Interviewer: The target is the tRNA(fMet)-specific endonuclease VapC from unclassified Candidatus Hydrogenedentes.

Target sequence: MKAIDTNVLVRFLVCDDADMTERARCLFEQARDKSEPLLIPTLVLLETLWVLRSSYAFSRDTIIESVKQLLVLPSVTFESYGLVRAFIHEATSASTDLADIIIGLQAKTAGAETTMTFDSKAAKSVLFTMMPL

Starting minibinder: SELEELIVAIAKAPAEERAEMFRRLKEKYGKSARELRRIAYKVLPKHKVLGVALHEVISEEERKEEQ

Predicted structure:
């Protein structure tokens, strides 16, 4: 089983470099054809969400839709499908920053009851708790 | 161009409509799935539309052309 990095995933999703995009697409097609799905590490997913928003200015809904499409690809596997499904649910039903949702969900997956934060926007999510005064 | 606008429209369409729309696009312009993919790579980034929407639709049509 092989994993992909953020650059490969971004080229596949954005298609902003014809040569690199085609190379990424062929890698995904080979993974499908061989029944050997490519691992998207959670850290790569997190970085990808940030890149799509900050570097490419895609809308929240467009980014969420791209993750939904990745979730159903036979060429792809994740460290935790449960985390990705929970991410889609939270991202669709709340306004919490997408990266913060991943951070909070990963912490819960690792056994934390909450994630402490200084960010009052993040603290609106049940995944986070505001630092005490 | 009209072709570029139609490619963008397919990428923005509901997932269940994309396959039929793409097939009609191929027929209208007499272009292969592979040729249309190359055009899409130039067009979609300019319109801030993610190309992932089209990968499976185009690949499915390309596989049909190989059979």
């Amino acid at each position: 089983m092989k994993a992909i990095d953020t650059n490969v995933l971004v080229r596949f999703l954005v298609c902003d470099d014809a040569d690199m995009t085609e190379r990424a697409r062929c890698l995904f097609e080979q993974a499908r054809d061989k029944s050997e799905p490519l691992l998207i590490p959670t850290l790569v997913l997190l970085e990808t969400l940030w890149v799509l928003r900050s570097s490419y200015a895609f809308s929240r809904d467009t980014i969420i839709e791209s993750v939904k499409q990745l979730l159903v690809l036979p060429s792809v596997t994740f460290e935790s499908y449960g985390l990705v499904r929970a991410f889609i649910h939270e991202a669709t039903s709340a306004s919490t920053d997408l990266a913060d949702i991943i951070i909070g969900l990963q912490a819960k997956t690792a056994g934390a009851e909450t994630t402490m934060t200084f960010d009052s926007k993040a603290a609106k999510s049940v995944l986070f708790t505001m630092m005490p005064l | 161009s009209e072709l570029e606008e139609l490619i963008v429209a397919i990428a923005k369409a509901p997932a269940e409509e994309r396959a039929e729309m793409f097939r009609r696009l191929k027929e209208k312009y007499g272009k292969s799935a592979r040729e249309l993919r190359r055009i899409a790579y130039k067009v979609l980034p300019k319109h801030k539309v993610l190309g992932v929407a089209l990968h499976e639709v185009i690949s499915e049509e390309e596989r049909k052309e190989e059979q």

Designer: Every structure and binding effect here is computed, not measured.

Interviewer: Would S59D with R63K change how strongly the starting design binds?

Designer: In binder helix 4, Ser59 only grazes target Arg25 and Glu29, while Arg63 pairs with Glu29 near the target's like-charged Arg32. Yes, predicted binding is much stronger. Asp59 forms a salt bridge with target Arg25, and Lys63 with target Asp33. Better charge matching probably helps, though some like charges remain close and neither swap is isolated. This mutant becomes the working design.

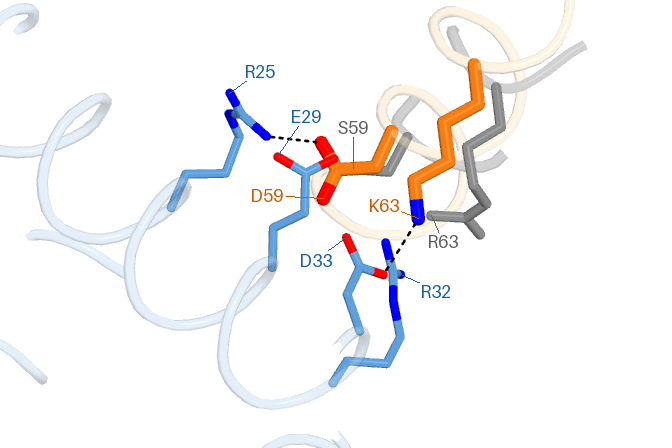
S59D and R63K near target Arg25, Glu29, Arg32 and Asp33, with old side chains gray, new ones orange and target residues blue. Each close-up shows one of several predicted models, with close polar atoms joined by dashes; only those that persist from model to model count as bonds in the text.

Interviewer: Would ordering L50K with E56R give me a better binder?

Designer: Leu50, in the binder's loop, nestles among target Leu13, Val14, Leu52 and Phe58. Binder Glu56 pairs with target Arg32. No, expect a far worse binder, with no reliable bound arrangement. Lysine would put charge in a greasy pocket, and arginine would face another arginine; either could be responsible.

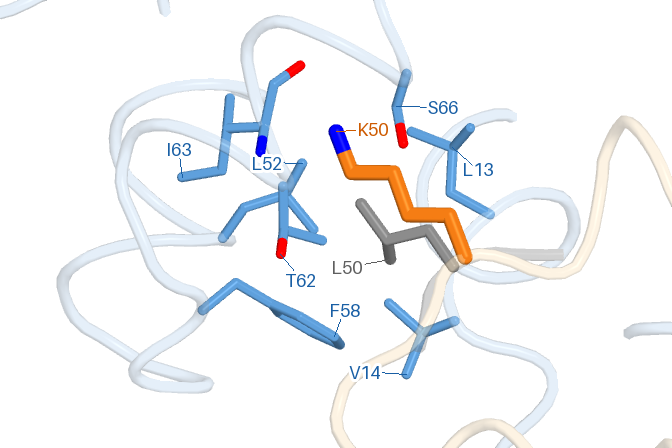
L50K overlaid on the earlier pose, among target Leu13, Val14, Leu52 and Phe58.

Interviewer: Would you expect P45L with D59W to destabilise the complex?

Designer: Pro45, in binder helix 3, rests on target Cys15 and Asp16, and binder Asp59 pairs with target Arg25. Yes, the complex is predicted to be less stable. Leu45 keeps only the Asp16 contact, while Trp59 lies against target Phe28 and Arg32. That new packing apparently fails to repay the losses, including the salt bridge.

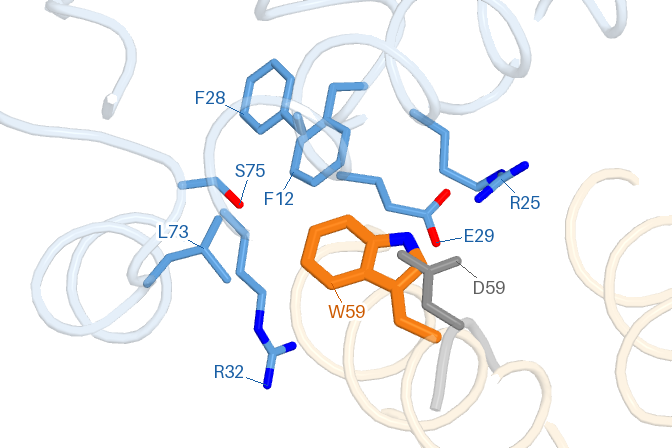
D59W beside target Arg25, Phe28 and Arg32.

Interviewer: Would A15P with P45G bind any differently from the working design?

Designer: Binder Ala15, in helix 2, has no lasting target contact; Pro45 meets target Cys15 and Asp16. Yes, much more weakly, by prediction. Gly45 loses those contacts, although binder Leu44 reaches Cys15. Proline removes a backbone hydrogen-bond donor and glycine adds flexibility, so the binder's helices may also suffer.

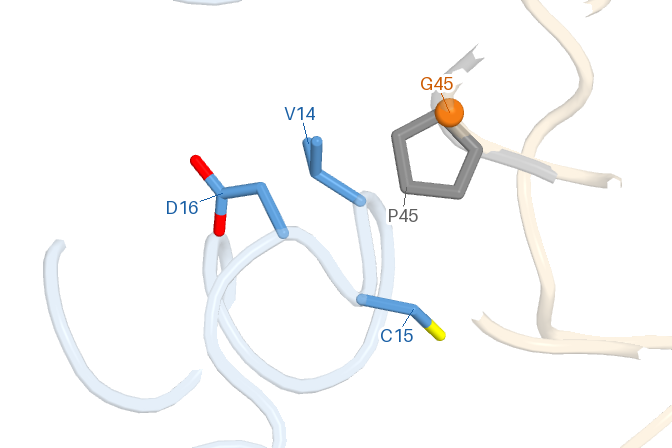
P45G beside target Val14, Cys15 and Asp16.

Interviewer: Would G51A with V52P be a better binder to order?

Designer: Binder Gly51 shares a backbone hydrogen bond with target Leu13. Val52, starting helix 4, touches target Phe12, Gln69, Leu70 and Leu73. Yes, the prediction is a far better binder. Ala51 gives up the hydrogen bond, but Pro52 trades Leu73 for target Leu13 and Ser66. Binder Leu50 reaches target Ile63, and binder Ala53's backbone bonds to target Gln69. Proline often suits a helix start and may steady this segment, though alanine could contribute too. Both swaps join the working design.

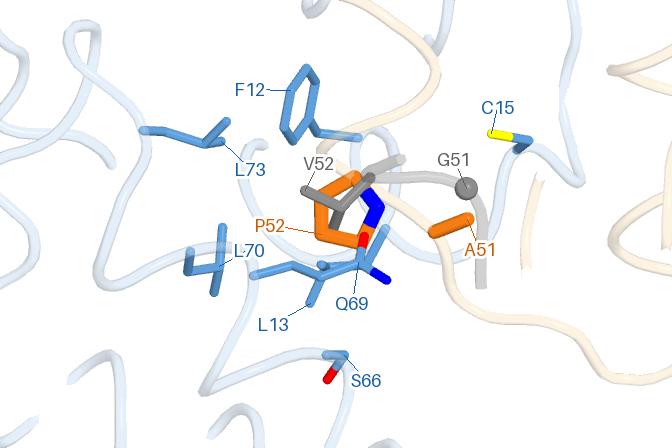
G51A and V52P among target Phe12, Leu13, Ser66, Gln69 and Leu70.

Interviewer: Should P45R with D59S make the complex less stable?

Designer: Binder Pro45 still sits on target Cys15 and Asp16, and Asp59 still pairs with target Arg25. Yes, computed stability falls sharply. Arg45 hydrogen-bonds to the Cys15 backbone and Ser59 to Arg25, but the salt bridge goes, as does binder Tyr41's bond to target Glu22. The new bonds seem poor substitutes.

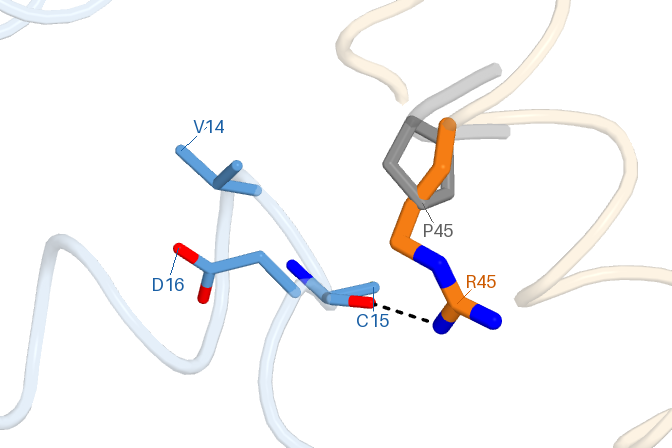
P45R near target Val14, Cys15 and Asp16.

Interviewer: Would Y41F with P52R alter binding strength?

Designer: Binder Tyr41 lies across target Cys15, Ala18 and Thr21 and hydrogen-bonds to Glu22; Pro52 fits against target Phe12, Leu13 and Leu70. Yes, modelled binding is far weaker, and the binder's placement is uncertain. Phenylalanine lacks the bonding hydroxyl, and a long, charged arginine probably suits the hydrophobic patch badly.

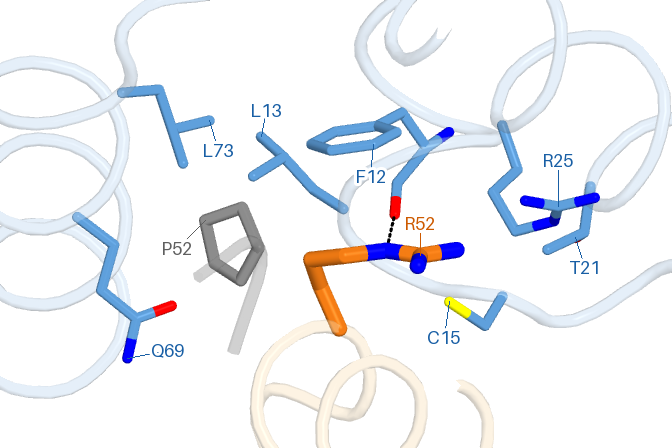
P52R with target Phe12, Leu13, Gln69 and Leu73.

Interviewer: Would I get a better binder from V49D with D59Q?

Designer: Binder Val49, in the loop, just brushes target Leu13 and Phe58, while Asp59 offsets the charge of target Arg25. No, it is predicted to be much worse, and no trustworthy complex emerges. Plausibly, aspartate is costly beside those oily residues, while neutral glutamine cannot maintain the salt bridge.

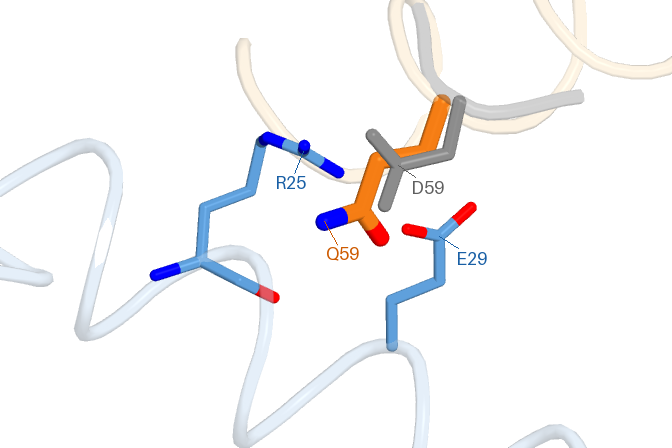
D59Q overlaid on the earlier pose, beside target Arg25 and Glu29.

Interviewer: Would you expect L50M with E60F to destabilise the complex?

Designer: Binder Leu50 fills the pocket around target Leu13, Phe58 and Ile63, and Glu60 forms a salt bridge with target Arg32. No, predicted stability stays about the same. Met50 touches the same pocket residues, while Phe60 makes no persistent contact. Flexible, hydrophobic methionine seems an adequate substitute and the Glu60 bridge dispensable, unless the effects cancel. The working design keeps Leu50 and Glu60.

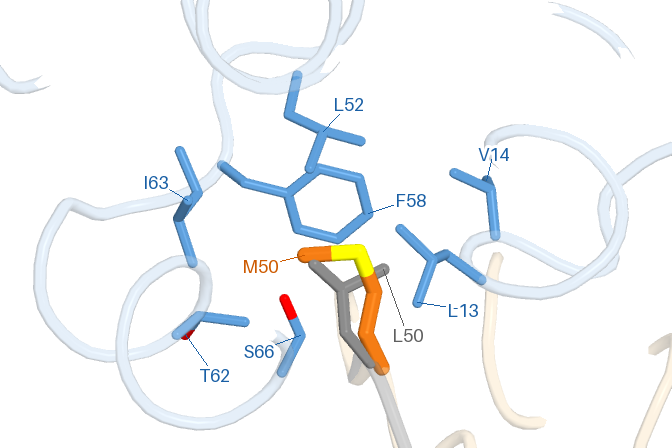
L50M among target Leu13, Val14, Phe58 and Ile63.

Interviewer: Would H55F with E56Y change the binder's hold on the target?

Designer: Binder His55 hydrogen-bonds to the backbone of target Phe12 and touches Arg25. Binder Glu56 pairs with target Arg32 and rests against Leu73 and Pro74. Yes, the predicted hold is weaker. Phe55 touches target Cys15 and Arg25 without the hydrogen bond, and Tyr56 keeps its neighbours without the salt bridge. Packing alone apparently cannot replace these polar links.

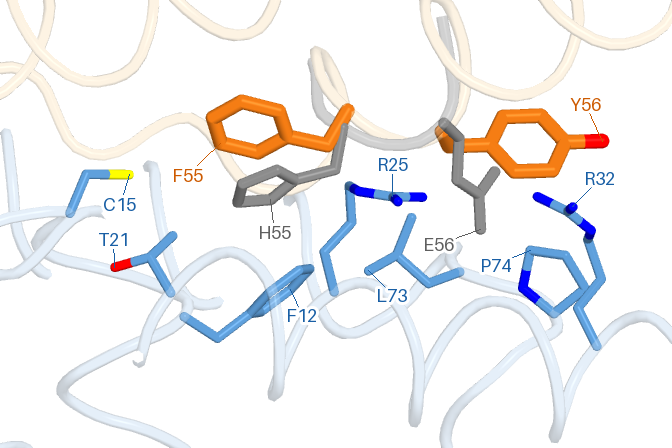
H55F and E56Y near target Phe12, Arg25, Arg32 and Leu73.

Interviewer: Would ordering A53P with K63H improve on what I have?

Designer: Binder Ala53 bonds through its backbone to target Gln69, and Lys63 pairs with target Asp33. No, expect a much poorer binder. Pro53 still touches Gln69 but loses the bond, probably because proline has no amide hydrogen. His63 makes no steady contact, and binder Leu50 loses part of its packing, so several losses may add up.

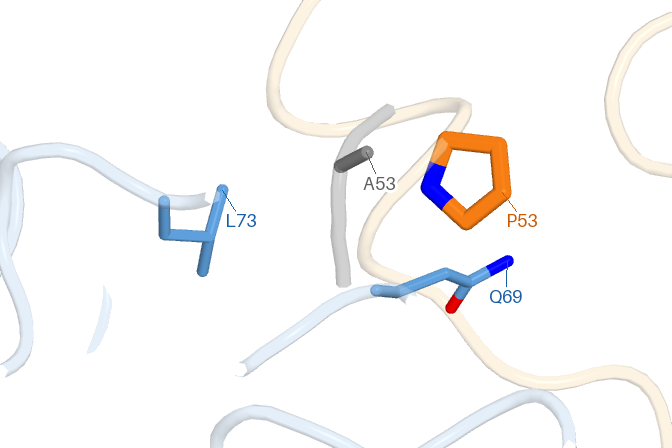
A53P beside target Gln69 and Leu73.

Interviewer: Is R37T with L50R likely to destabilise the complex?

Designer: Arg37, in binder helix 3, leans on target Arg25 despite their like charges, and Leu50 occupies the target's hydrophobic pocket. Yes, the prediction is severe destabilisation, with no dependable binding position. Burying arginine's charge probably costs more than threonine could save by easing the repulsion.

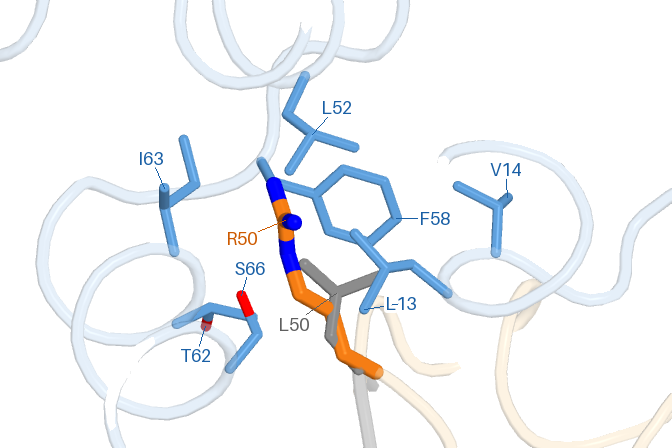
L50R overlaid on the earlier pose, among target Leu13, Leu52, Phe58 and Ile63.

Interviewer: Would L50P with E56F bind any differently?

Designer: Binder Leu50 reaches in to target Leu13, Leu52 and Phe58, while Glu56 pairs with target Arg32. Yes, computed binding is weaker. Pro50 touches only target Thr62 and Ser66, and Phe56 retains packing but no salt bridge. Proline looks too short to fill the pocket, and the missing charge may add to the cost.

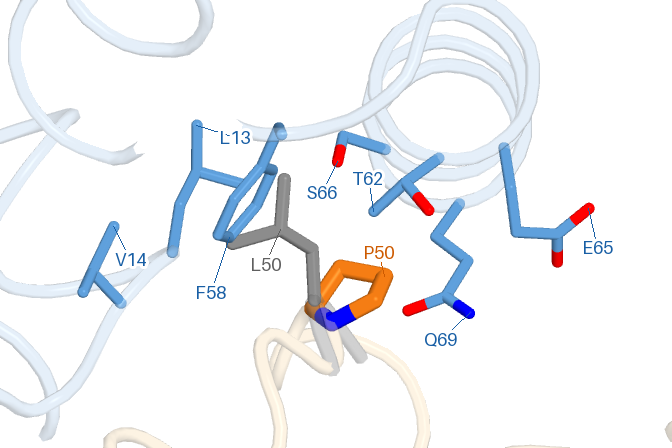
L50P with target Leu13, Phe58, Thr62 and Ser66.

Interviewer: Would L50M with P52I give me a better binder?

Designer: Binder Leu50 sits in that pocket, with Pro52 nearby against target Phe12, Leu13, Ser66, Gln69 and Leu70. No, a worse one is predicted. Ile52 gains a backbone bond to Leu13 but leaves Ser66, and Met50 misses target Val14. Since methionine is tolerated alongside E60F, losing proline's shape and rigidity is the likelier cause.

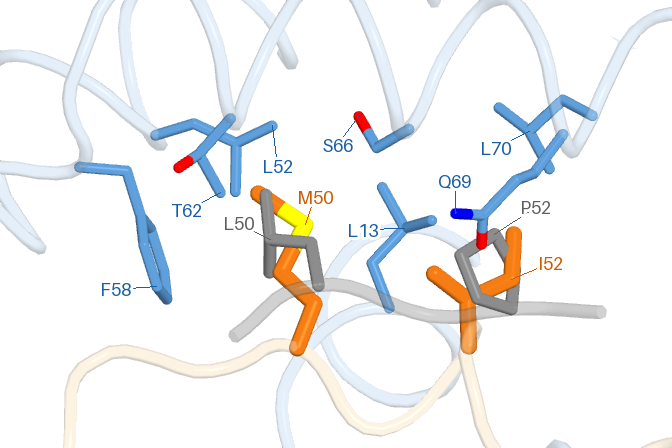
L50M and P52I among target Leu13, Phe58, Ser66 and Leu70.

Interviewer: Would you expect R18I with K63R to loosen the complex?

Designer: Arg18, in binder helix 2, scarcely reaches target Gln69, and Lys63 pairs with target Asp33. Yes, the modelled complex is far less stable. Ile18 remains marginal, while Arg63 bridges to both target Glu29 and Asp33, near the like-charged Arg32. Binder Leu50 loses target Ile63. These contacts do not readily explain so large a drop.

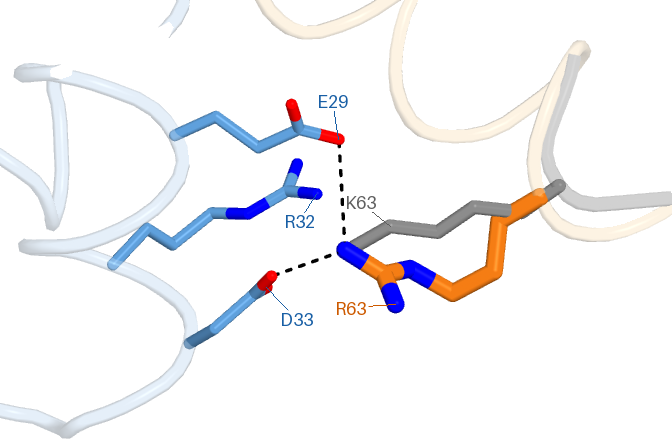
K63R beside target Glu29, Arg32 and Asp33.

Interviewer: Would Y41R with H55Y make any difference to binding?

Designer: Binder Tyr41 covers target Ala18 and bonds to Glu22, while His55 bonds to the backbone of target Phe12. Yes, expected binding is much weaker. Arg41 forms a salt bridge with Glu22 but leaves Ala18 and approaches target Arg25. Tyr55 touches only target Cys15, and binder Pro45 loses its contacts. Repulsion and a poorer fit probably outweigh the new charge pairing.

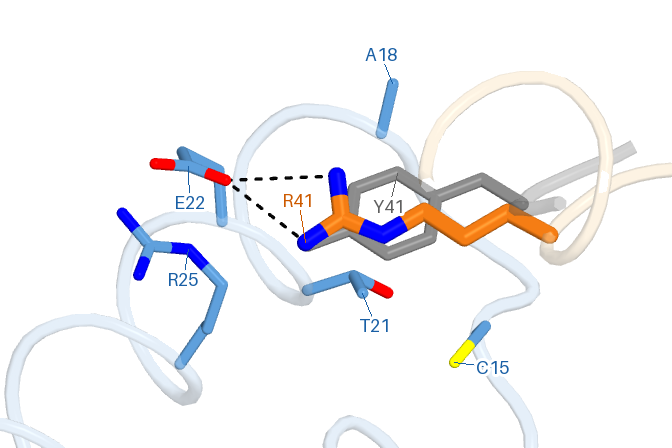
Y41R near target Cys15, Ala18, Glu22 and Arg25.

Interviewer: Would A11L with P52Y be a better one to order?

Designer: Ala11, in binder helix 1, only skims target Gln69; Pro52 tucks against target Phe12, Leu13 and Leu70. No, the predicted binder is far worse, and its docking is too uncertain to interpret. Both replacements are bulkier, so crowding is plausible, particularly at the closely packed binder position 52.

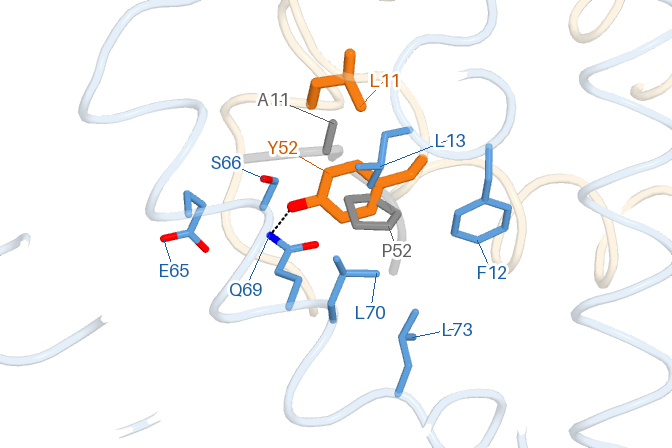
A11L and P52Y with target Phe12, Leu13, Gln69 and Leu70.

Interviewer: Would R37F with L50I destabilise the complex?

Designer: Binder Arg37 lies against target Arg25, and Leu50 among target Leu13, Val14 and Phe58. Yes, predicted stability drops greatly, leaving no convincing bound structure. Isoleucine branches nearer the backbone than leucine and may fit poorly. Alternatively, Arg37 may matter more than its charge suggests, since both mutants replacing it fare badly. Both also change Leu50, so the causes cannot be separated.

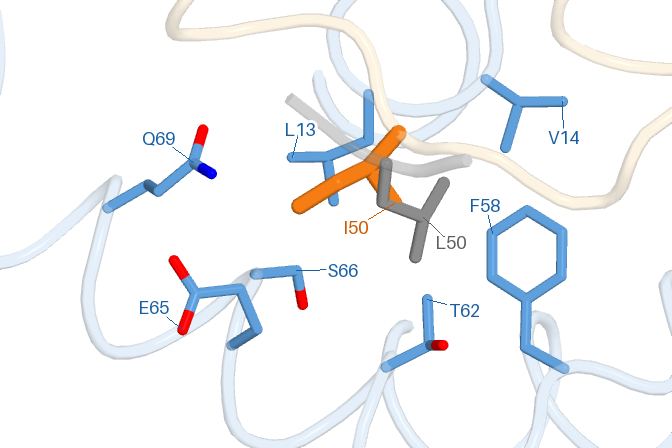
L50I beside target Leu13, Val14, Phe58 and Thr62.

Interviewer: Which design comes out best overall?

Designer: The working design carrying G51A, V52P, S59D and R63K. It is predicted to bind far better than the start, and its interface is modelled with confidence.

Its sequence: SELEELIVAIAKAPAEERAEMFRRLKEKYGKSARELRRIAYKVLPKHKVLAPALHEVIDEEEKKEEQ

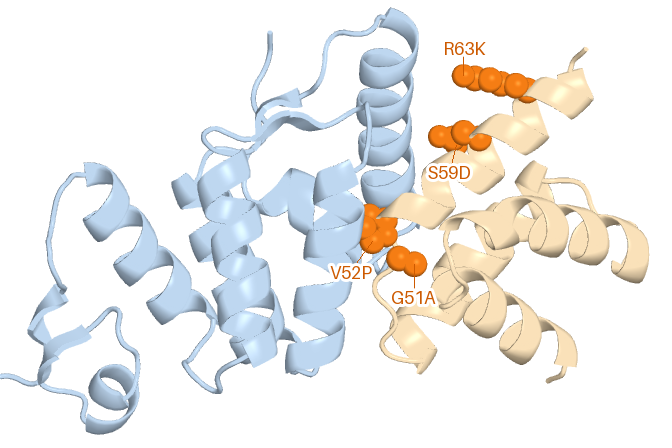
The whole final complex, with the target pale blue, the binder pale orange and the side chains from G51A, V52P, S59D and R63K as orange spheres.

Interviewer: What does this target want from a binder?

Designer: The predictions favor a hydrophobic anchor with well-placed polar contacts around it, though paired swaps make each position's role an inference. Binder position 50 suits leucine, or possibly methionine, in the pocket lined by target Leu13, Val14, Leu52, Phe58 and Ile63. Beside it, binder Ala51 and Pro52 are the favored entry into helix 4, with Ala53's backbone available to target Gln69.

Along helix 4, the predictions favor binder His55 bonding to the backbone of target Phe12, acidic side chains at 56 and 59 facing target Arg32 and Arg25, and lysine at 63 facing target Asp33. Binder Glu60 seems less important. On helix 3, they favor Tyr41 reaching target Glu22 and Pro45 resting on target Cys15 and Asp16.

They argue against charge at binder positions 49 and 50, proline or isoleucine at 50, large side chains at 52, proline at 53, and trading the polar links at 55, 56 and 59 for aromatic packing. An extra salt bridge is no guarantee of better predicted binding, especially when the surrounding fit slips.